# A minibinder for a bacterial HicB family antitoxin

A histidine in a loop is the landmark of this site on the target, a bacterial type II toxin-antitoxin system HicB family antitoxin. On one side of it lies an alanine-rich helix, and on the other a set of strands with an acidic turn. The design was a helical minibinder of 94 residues. Every structure and outcome here came from prediction, and no affinity was measured.

Target sequence: MSRTLSSLRYAILISYSEIDQGWLADVPDLAHCTAFGHSPREALDELERALAAWMQAAKNESKPIPEPRARFDIDQR

Starting binder sequence: NLLSLIAAALGLAGLAGANPSEMSPEEYEEYKRKLRERMRVYRSKSDEYDELVMEALVEFIADFPNASEAVAMINVKNMIRKKRREEARRKAAQ

The two are predicted to dock like this:
């Protein structure tokens, strides 16, 4: 029923931000789908909210939902 | 309407009601180019934080022009943090 990170098989990038003193989480395949928390777990919880908002925005524009295609390359960033 | 708020802040009366699904690819790229051009002007008049806020909003609304403010801000507030991190990494690499 609900569309969640675990049900959609997107890659997720979680990384520490020294400037924000906390953790950024984002879904590379979904532009602007990013979240922040004071722990990796909190960042993922916030990413669920960000994903829900992203999906609603895409639906309002009748945009197709991108397929999961992202790969992480350690030297890329 | 978030697009209307951005248009007012950037002096772009014609952006309200834009719908990317109704634009040709060429029209959509021109629309995005106009947003970026106006953002350049906005940056010259604003402090760094206001720049980052407006930049994130413009980027989000360029892809989701009809998003409500509430929906957009859930994503935009975190886009600002990502932009700050990217800026810091770029400066550290100089």

In the starting model, the binder's third helix met the target's H32, and the loop after it laid F64 against the target's helix. The binder's fourth helix ran from target A53 across the strands to target I19. Each step made one or more replacements in the parent sequence, meaning the best design up to that point.

## The alanine-rich helix and its surroundings

Step 1 made N75Y in the binder's fourth helix. According to the prediction, this variant bound worse than the parent sequence, and it was dropped. N75 had hydrogen-bonded to the backbone of target H32 and A50. The tyrosine variant could not be placed reliably on the target, so its contacts were unknown, but the ring may have been too large for the space.

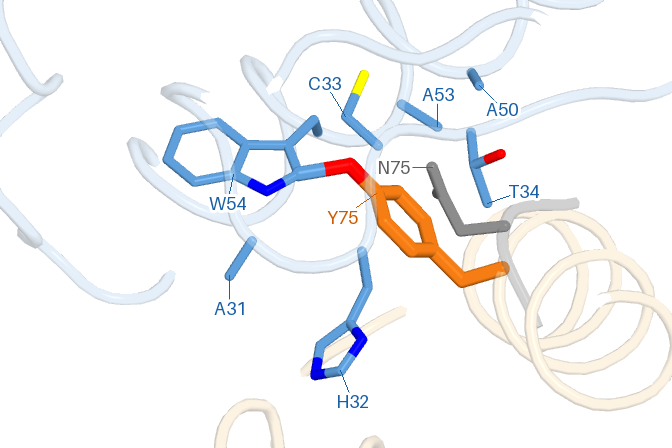
Binder replacement N75Y near target H32, A50 and A53, with the old side chain in gray, the new one in orange and target residues in blue. In every panel, a dashed line is a polar contact in that particular model; some don't hold up in repeat predictions, and the text doesn't count them.

Step 2 made N75L at the same position. In the computation, it appeared to boost binding greatly, and the variant became the parent sequence. Leucine gave up the asparagine's hydrogen bonds and rested against target A50 and A53. Elsewhere, binder N66 gained a backbone hydrogen bond to target N60 and binder V71 reached target Q56, while binder E59 and F60 let go of target H32, and binder N78 of target A35. Leucine is close to asparagine in size but nonpolar, so the two alanine methyl groups probably suited it better than either an amide or a bulky ring.

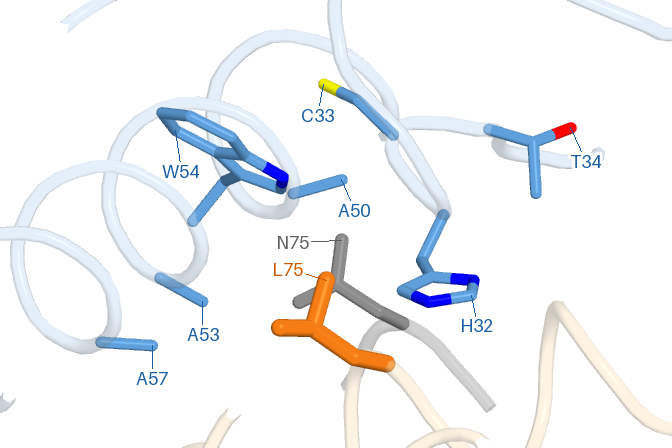
Binder replacement N75L beside target H32, A50, A53 and W54.

Step 3 combined F64L, V71A, N78Q and R81M. The predicted verdict was a severely impaired binder, which was discarded. In the parent sequence, F64 had lain against target W54, A57, A58 and K63, and V71 against target A53 and Q56. Binder N78 had hydrogen-bonded to the backbone of target T34, and binder R81 had formed a salt bridge with target D20. No dependable complex emerged for the variant. Smaller nonpolar side chains and a lost charge were both plausible causes, but no single replacement could be blamed.

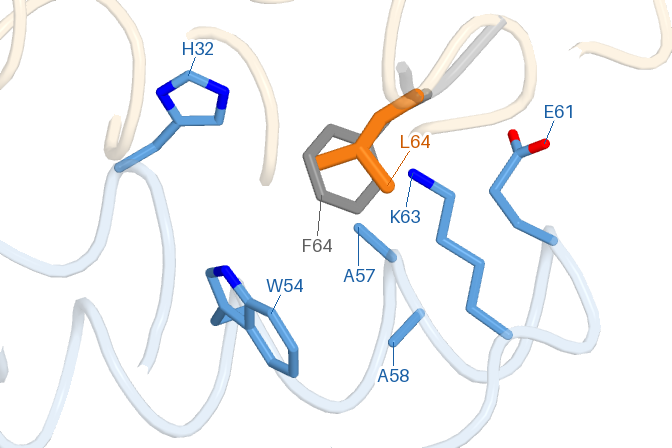
Binder replacement F64L among target W54, A57, A58 and K63.

Step 4 made L57I in the binder's third helix. Predicted affinity stayed at parity, and the parent sequence was retained. Neither isomer kept any consistent contact with the target, which fitted the lack of effect.

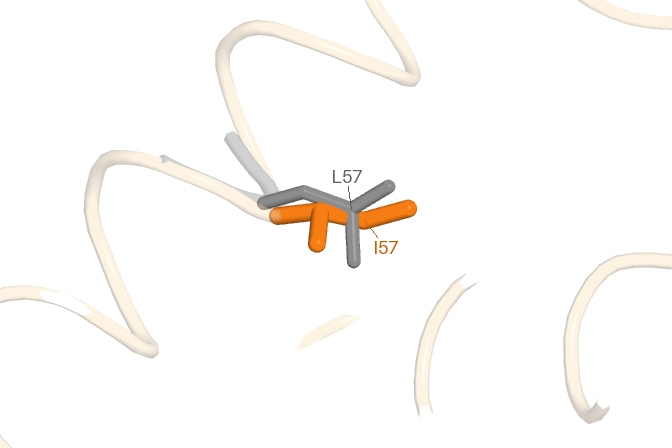
Binder replacement L57I, with no target residue near enough to be drawn.

Step 5 combined F64L, I74V, L75F and R89Q. The variant's modelled engagement with the target faded sharply, and it was set aside. The first three replacements altered side chains that had covered the target's helix, including I74 on target A53, while the fourth removed an arginine lying against target I19. The new arrangement was too uncertain to interpret. An aromatic ring at binder position 75 had now appeared in two poorer variants, as had F64L, so either could have contributed.

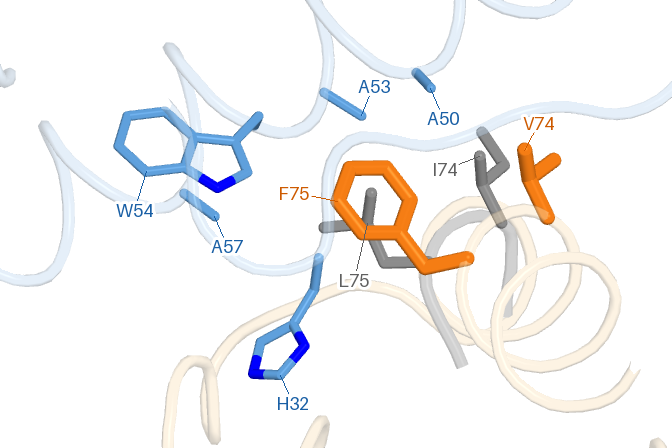
Binder replacements L75F and I74V near target A50, A53 and W54.

## The strands, the acidic turn and outlying binder positions

Step 6 made R85E, further along the fourth helix. The resulting complex was predicted to be tighter, and the variant became the parent sequence. The arginine had only leaned on target I19 and L24. Glutamate kept those contacts and added hydrogen bonds to target S17 and to the backbone of target E18 and I19. Binder D63, N78 and R81 also gained packing against target H32, A35 and L24, respectively. An acid might seem ill suited to a turn containing E18 and D20, but a carboxylate can accept hydrogen bonds from a serine hydroxyl and backbone amides. That ability, which arginine lacks, probably explained the gain.

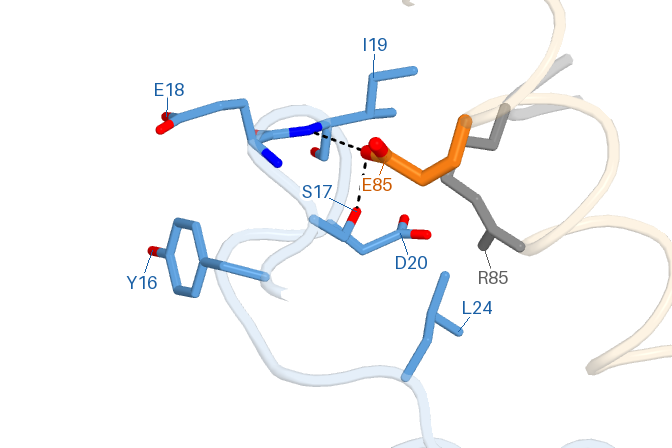
Binder replacement R85E beside target S17, E18, I19 and L24.

Step 7 made K45Q in a binder loop. According to the prediction, the variant bound much as the parent sequence did, and it was not adopted. Both lysine and glutamine stayed clear of the target, so the lost charge had no direct partner there.

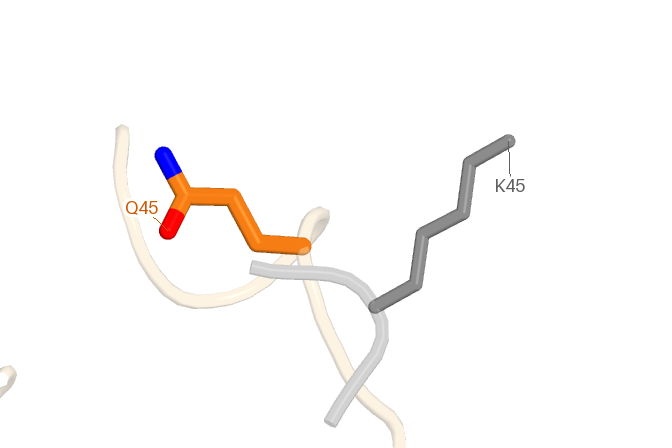
Binder replacement K45Q, with no target residue within drawing range.

Step 8 combined K45Q with M73L, N78G and M79Q. In the model, the set appeared to strengthen binding, and all four were carried into the parent sequence. Binder positions 45 and 73 had no lasting target contact before or after. Glycine at 78 lost the hydrogen bond to the backbone of target T34 and only grazed that residue. Glutamine at 79 merely brushed target H32 and T34, where methionine had packed against H32. Binder E85 also lost its contacts with target E18 and I19. These losses did not account for the improvement. K45Q had been neutral alone, and the effects of the others could not be separated.

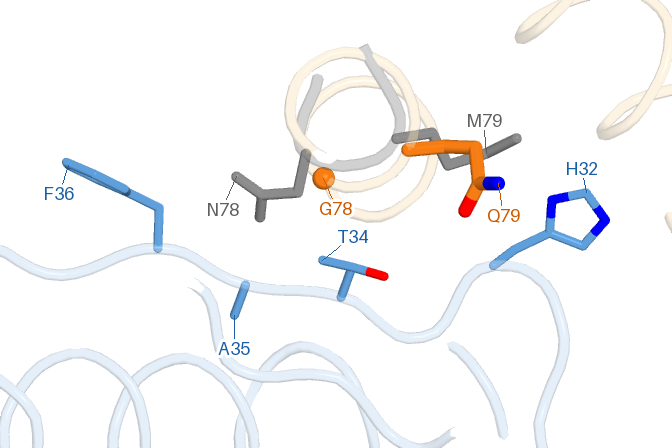
Binder replacements N78G and M79Q facing target H32, T34 and A35.

Step 9 made V41P in the binder's second helix. The computed verdict was an equivalent binder, so the parent sequence stood. Proline often disrupts a helix, but this position was out of contact with the target in both designs, and any local distortion apparently mattered little.

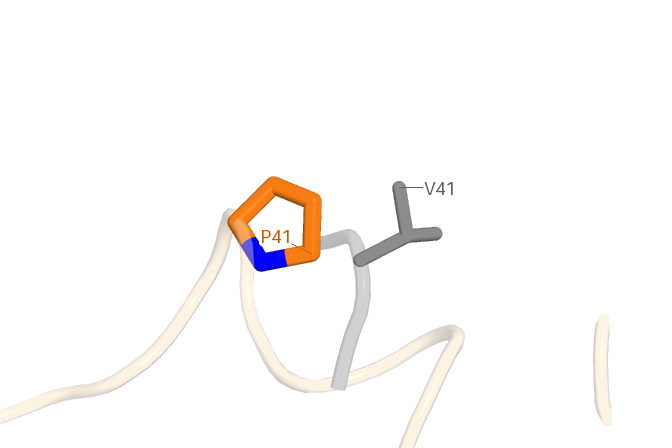
Binder replacement V41P, with the earlier binder laid onto the new pose and no target residue close enough to draw.

## The binder's interface loop and its neighbouring helix

Step 10 made F64I. It brought a large loss of predicted affinity and was rejected. The phenylalanine had spanned target H32, W54, A57, A58 and K63, whereas isoleucine reached only A57. Hydrophobicity alone was evidently insufficient. The broad, flat ring probably bridged the target's histidine loop and helix in a way that a shorter, branched side chain could not.

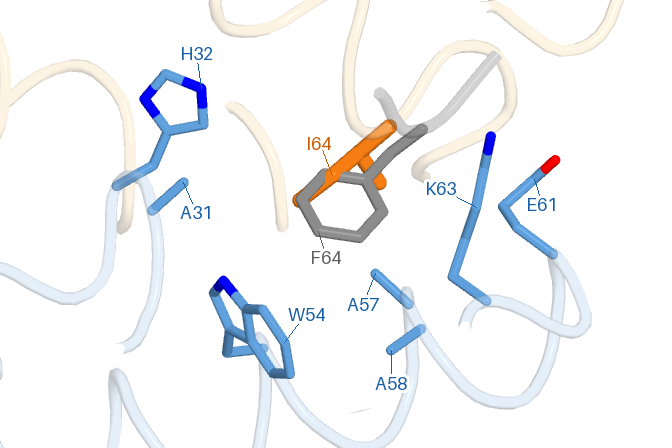
Binder replacement F64I among target H32, W54, A57, A58 and K63.

Step 11 combined F64N, K82S, R84M and E85Q. Predicted engagement with the target fell steeply, and the parent sequence was kept. The set removed the F64 ring and two lysine or arginine salt bridges, from binder K82 to target D26 and from binder R84 to target D20. It also neutralized binder E85, the partner of target S17. The model settled on no trustworthy pose. Given step 10, losing the ring might have been enough, although this variant did not isolate it.

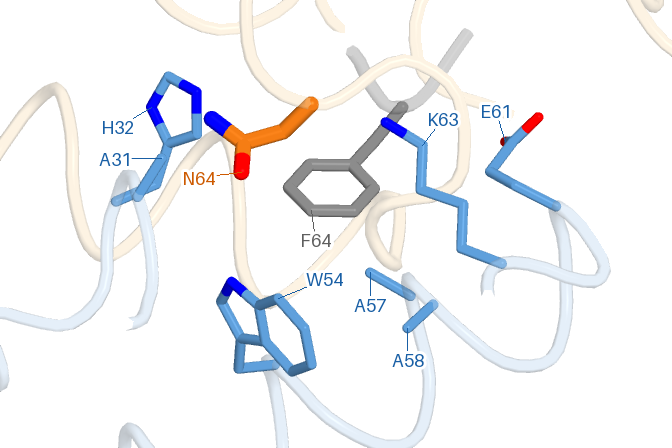
Binder replacement F64N near target H32, W54 and A57, with the variant laid onto the earlier design's pose.

Step 12 made E85N. The modelled complex was about as tight as that of the parent sequence, and glutamate stayed. Asparagine preserved the hydrogen bond to target S17, added one to target D20 and lay against target I19 and L24. Binder L75 also came into contact with target H32. This suggested that position 85 benefited from a hydrogen bond to S17 and did not require a negative charge.

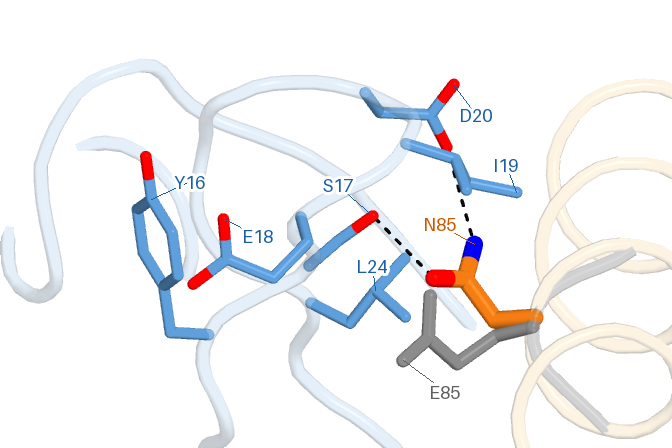
Binder replacement E85N beside target S17, I19, D20 and L24.

Step 13 made F64K. According to the prediction, the variant bound far worse than the parent sequence, and it was abandoned. It yielded no credible placement on the target. Lysine would have brought a charge to a largely nonpolar patch beside target K63, but since uncharged isoleucine had also fared badly, the missing ring was the simpler explanation.

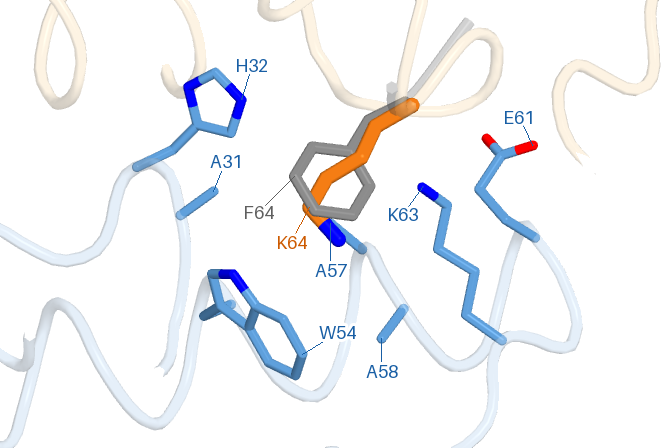
Binder replacement F64K near target H32, W54 and K63, with the variant superposed on the earlier design's pose.

Step 14 made Q79Y. It appeared neutral for computed binding and was not carried forward. Tyrosine packed against target H32, which glutamine had only skimmed. Binder N66 regained a backbone hydrogen bond to target N60, and binder V71 touched target A57. These added contacts brought no clear benefit, suggesting that position 79 was a permissive one.

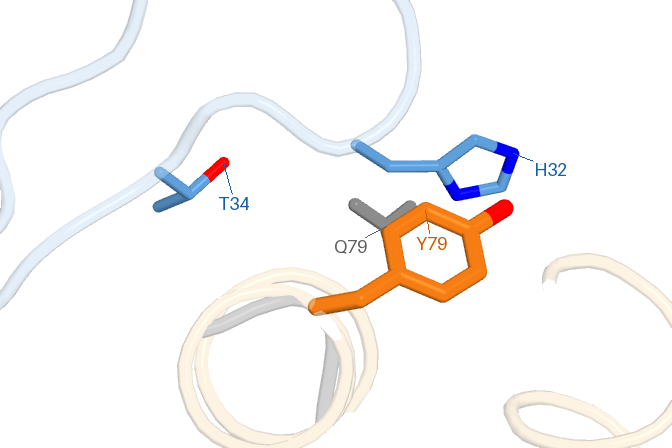
Binder replacement Q79Y beside target H32 and T34.

Step 15 combined P65S, N66D and S68E in the loop following binder F64. The predicted verdict was a badly impaired binder, and the parent sequence remained. P65 and N66 had both rested on target E61, with N66 also hydrogen-bonding to it, while S68 had no regular partner. The variant's position on the target was unresolved. Two new acids near E61 may have been repelled, and losing proline may have loosened the loop that presented F64, but these effects were not tested separately.

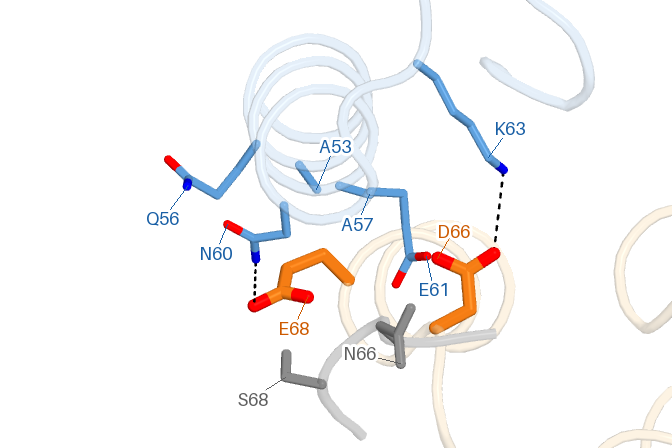
Binder replacements N66D and S68E near target Q56, N60 and E61.

## The second and fourth helices of the binder

Step 16 combined Y31H, R38Q and V41P in the second helix. The set produced a gain in predicted affinity and entered the parent sequence. None of these positions held a persistent target contact in either design. The only contact gained was the backbone hydrogen bond from binder N66 to target N60, which had also appeared in the neutral step 14, so the contacts left the result unexplained. An indirect effect on the binder's fold was possible. V41P had been neutral alone, and no individual replacement could be credited.

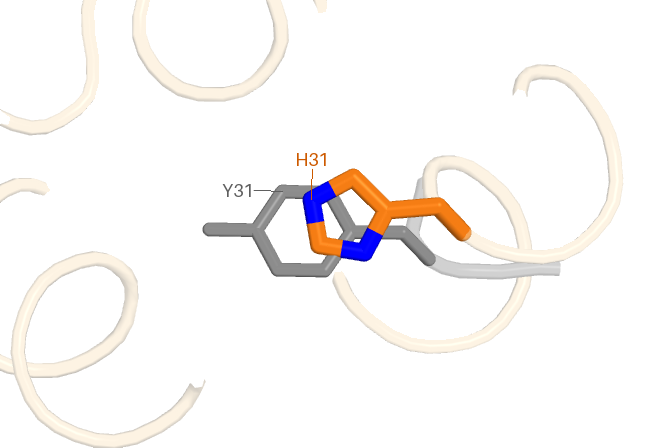
Binder replacement Y31H, with no target residue near enough to appear.

Step 17 combined R81G, K82N, R84K and E85D in the fourth helix. Engagement with the target was predicted to weaken, and the variant was not kept. R81 had paired with target D20 and covered target L24 and F36, whereas glycine scarcely reached D20 and L24. Asparagine at 82 lost the salt bridge to target D26 and lay against target T34. Lysine at 84 touched target I19 instead of pairing with D20, and aspartate at 85 kept target L24 but lost the hydrogen bond to S17. Binder F64 gained contact with target E61, while binder N66 lost its bond to target N60. The combined loss of charge pairing and packing on the strands probably caused the decline.

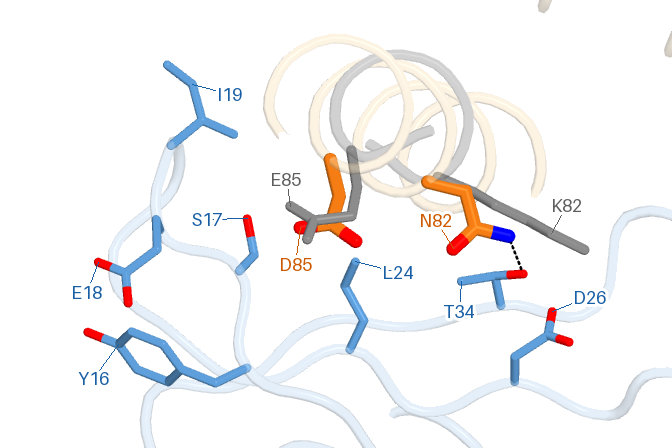
Binder replacements E85D and K82N near target S17, L24, D26 and T34.

## What the target asked of a binder

The best design overall came from step 16. It carried Y31H, R38Q, V41P, K45Q, M73L, N75L, N78G, M79Q and R85E. It was predicted to bind far better than the starting design, and its interface was modelled with confidence.

Final binder sequence: NLLSLIAAALGLAGLAGANPSEMSPEEYEEHKRKLREQMRPYRSQSDEYDELVMEALVEFIADFPNASEAVALILVKGQIRKKREEEARRKAAQ

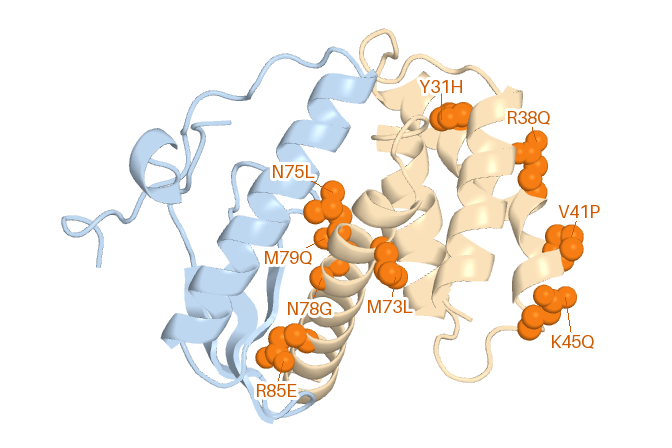
The whole final complex, with the target in pale blue, the binder in pale orange and the side chains that differ from the start as orange spheres.

The predictions favored a nonpolar core against the target's helix. At binder position 64, they favored phenylalanine, reaching target H32, W54, A57 and K63. At position 75, they favored leucine over target A50, A53 and W54, flanked by binder V71 and I74. Around this core, binder F60 and D63 held target H32, and binder P65 and N66 held target E61.

On the strands and turn, the preferred designs kept long basic side chains at binder positions 81, 82 and 84 to pair with target D20 and D26, although these were only ever changed in groups. Position 85 did best with glutamate or asparagine hydrogen-bonding to target S17. Position 79 accepted glutamine or tyrosine, and position 78 tolerated glycine.

The predictions argued most clearly against giving up the ring at binder position 64 or placing tyrosine at 75. Combined replacements also cautioned against making the loop near target E61 more acidic and less rigid, and against stripping the basic side chains from the face that meets target D20 and D26.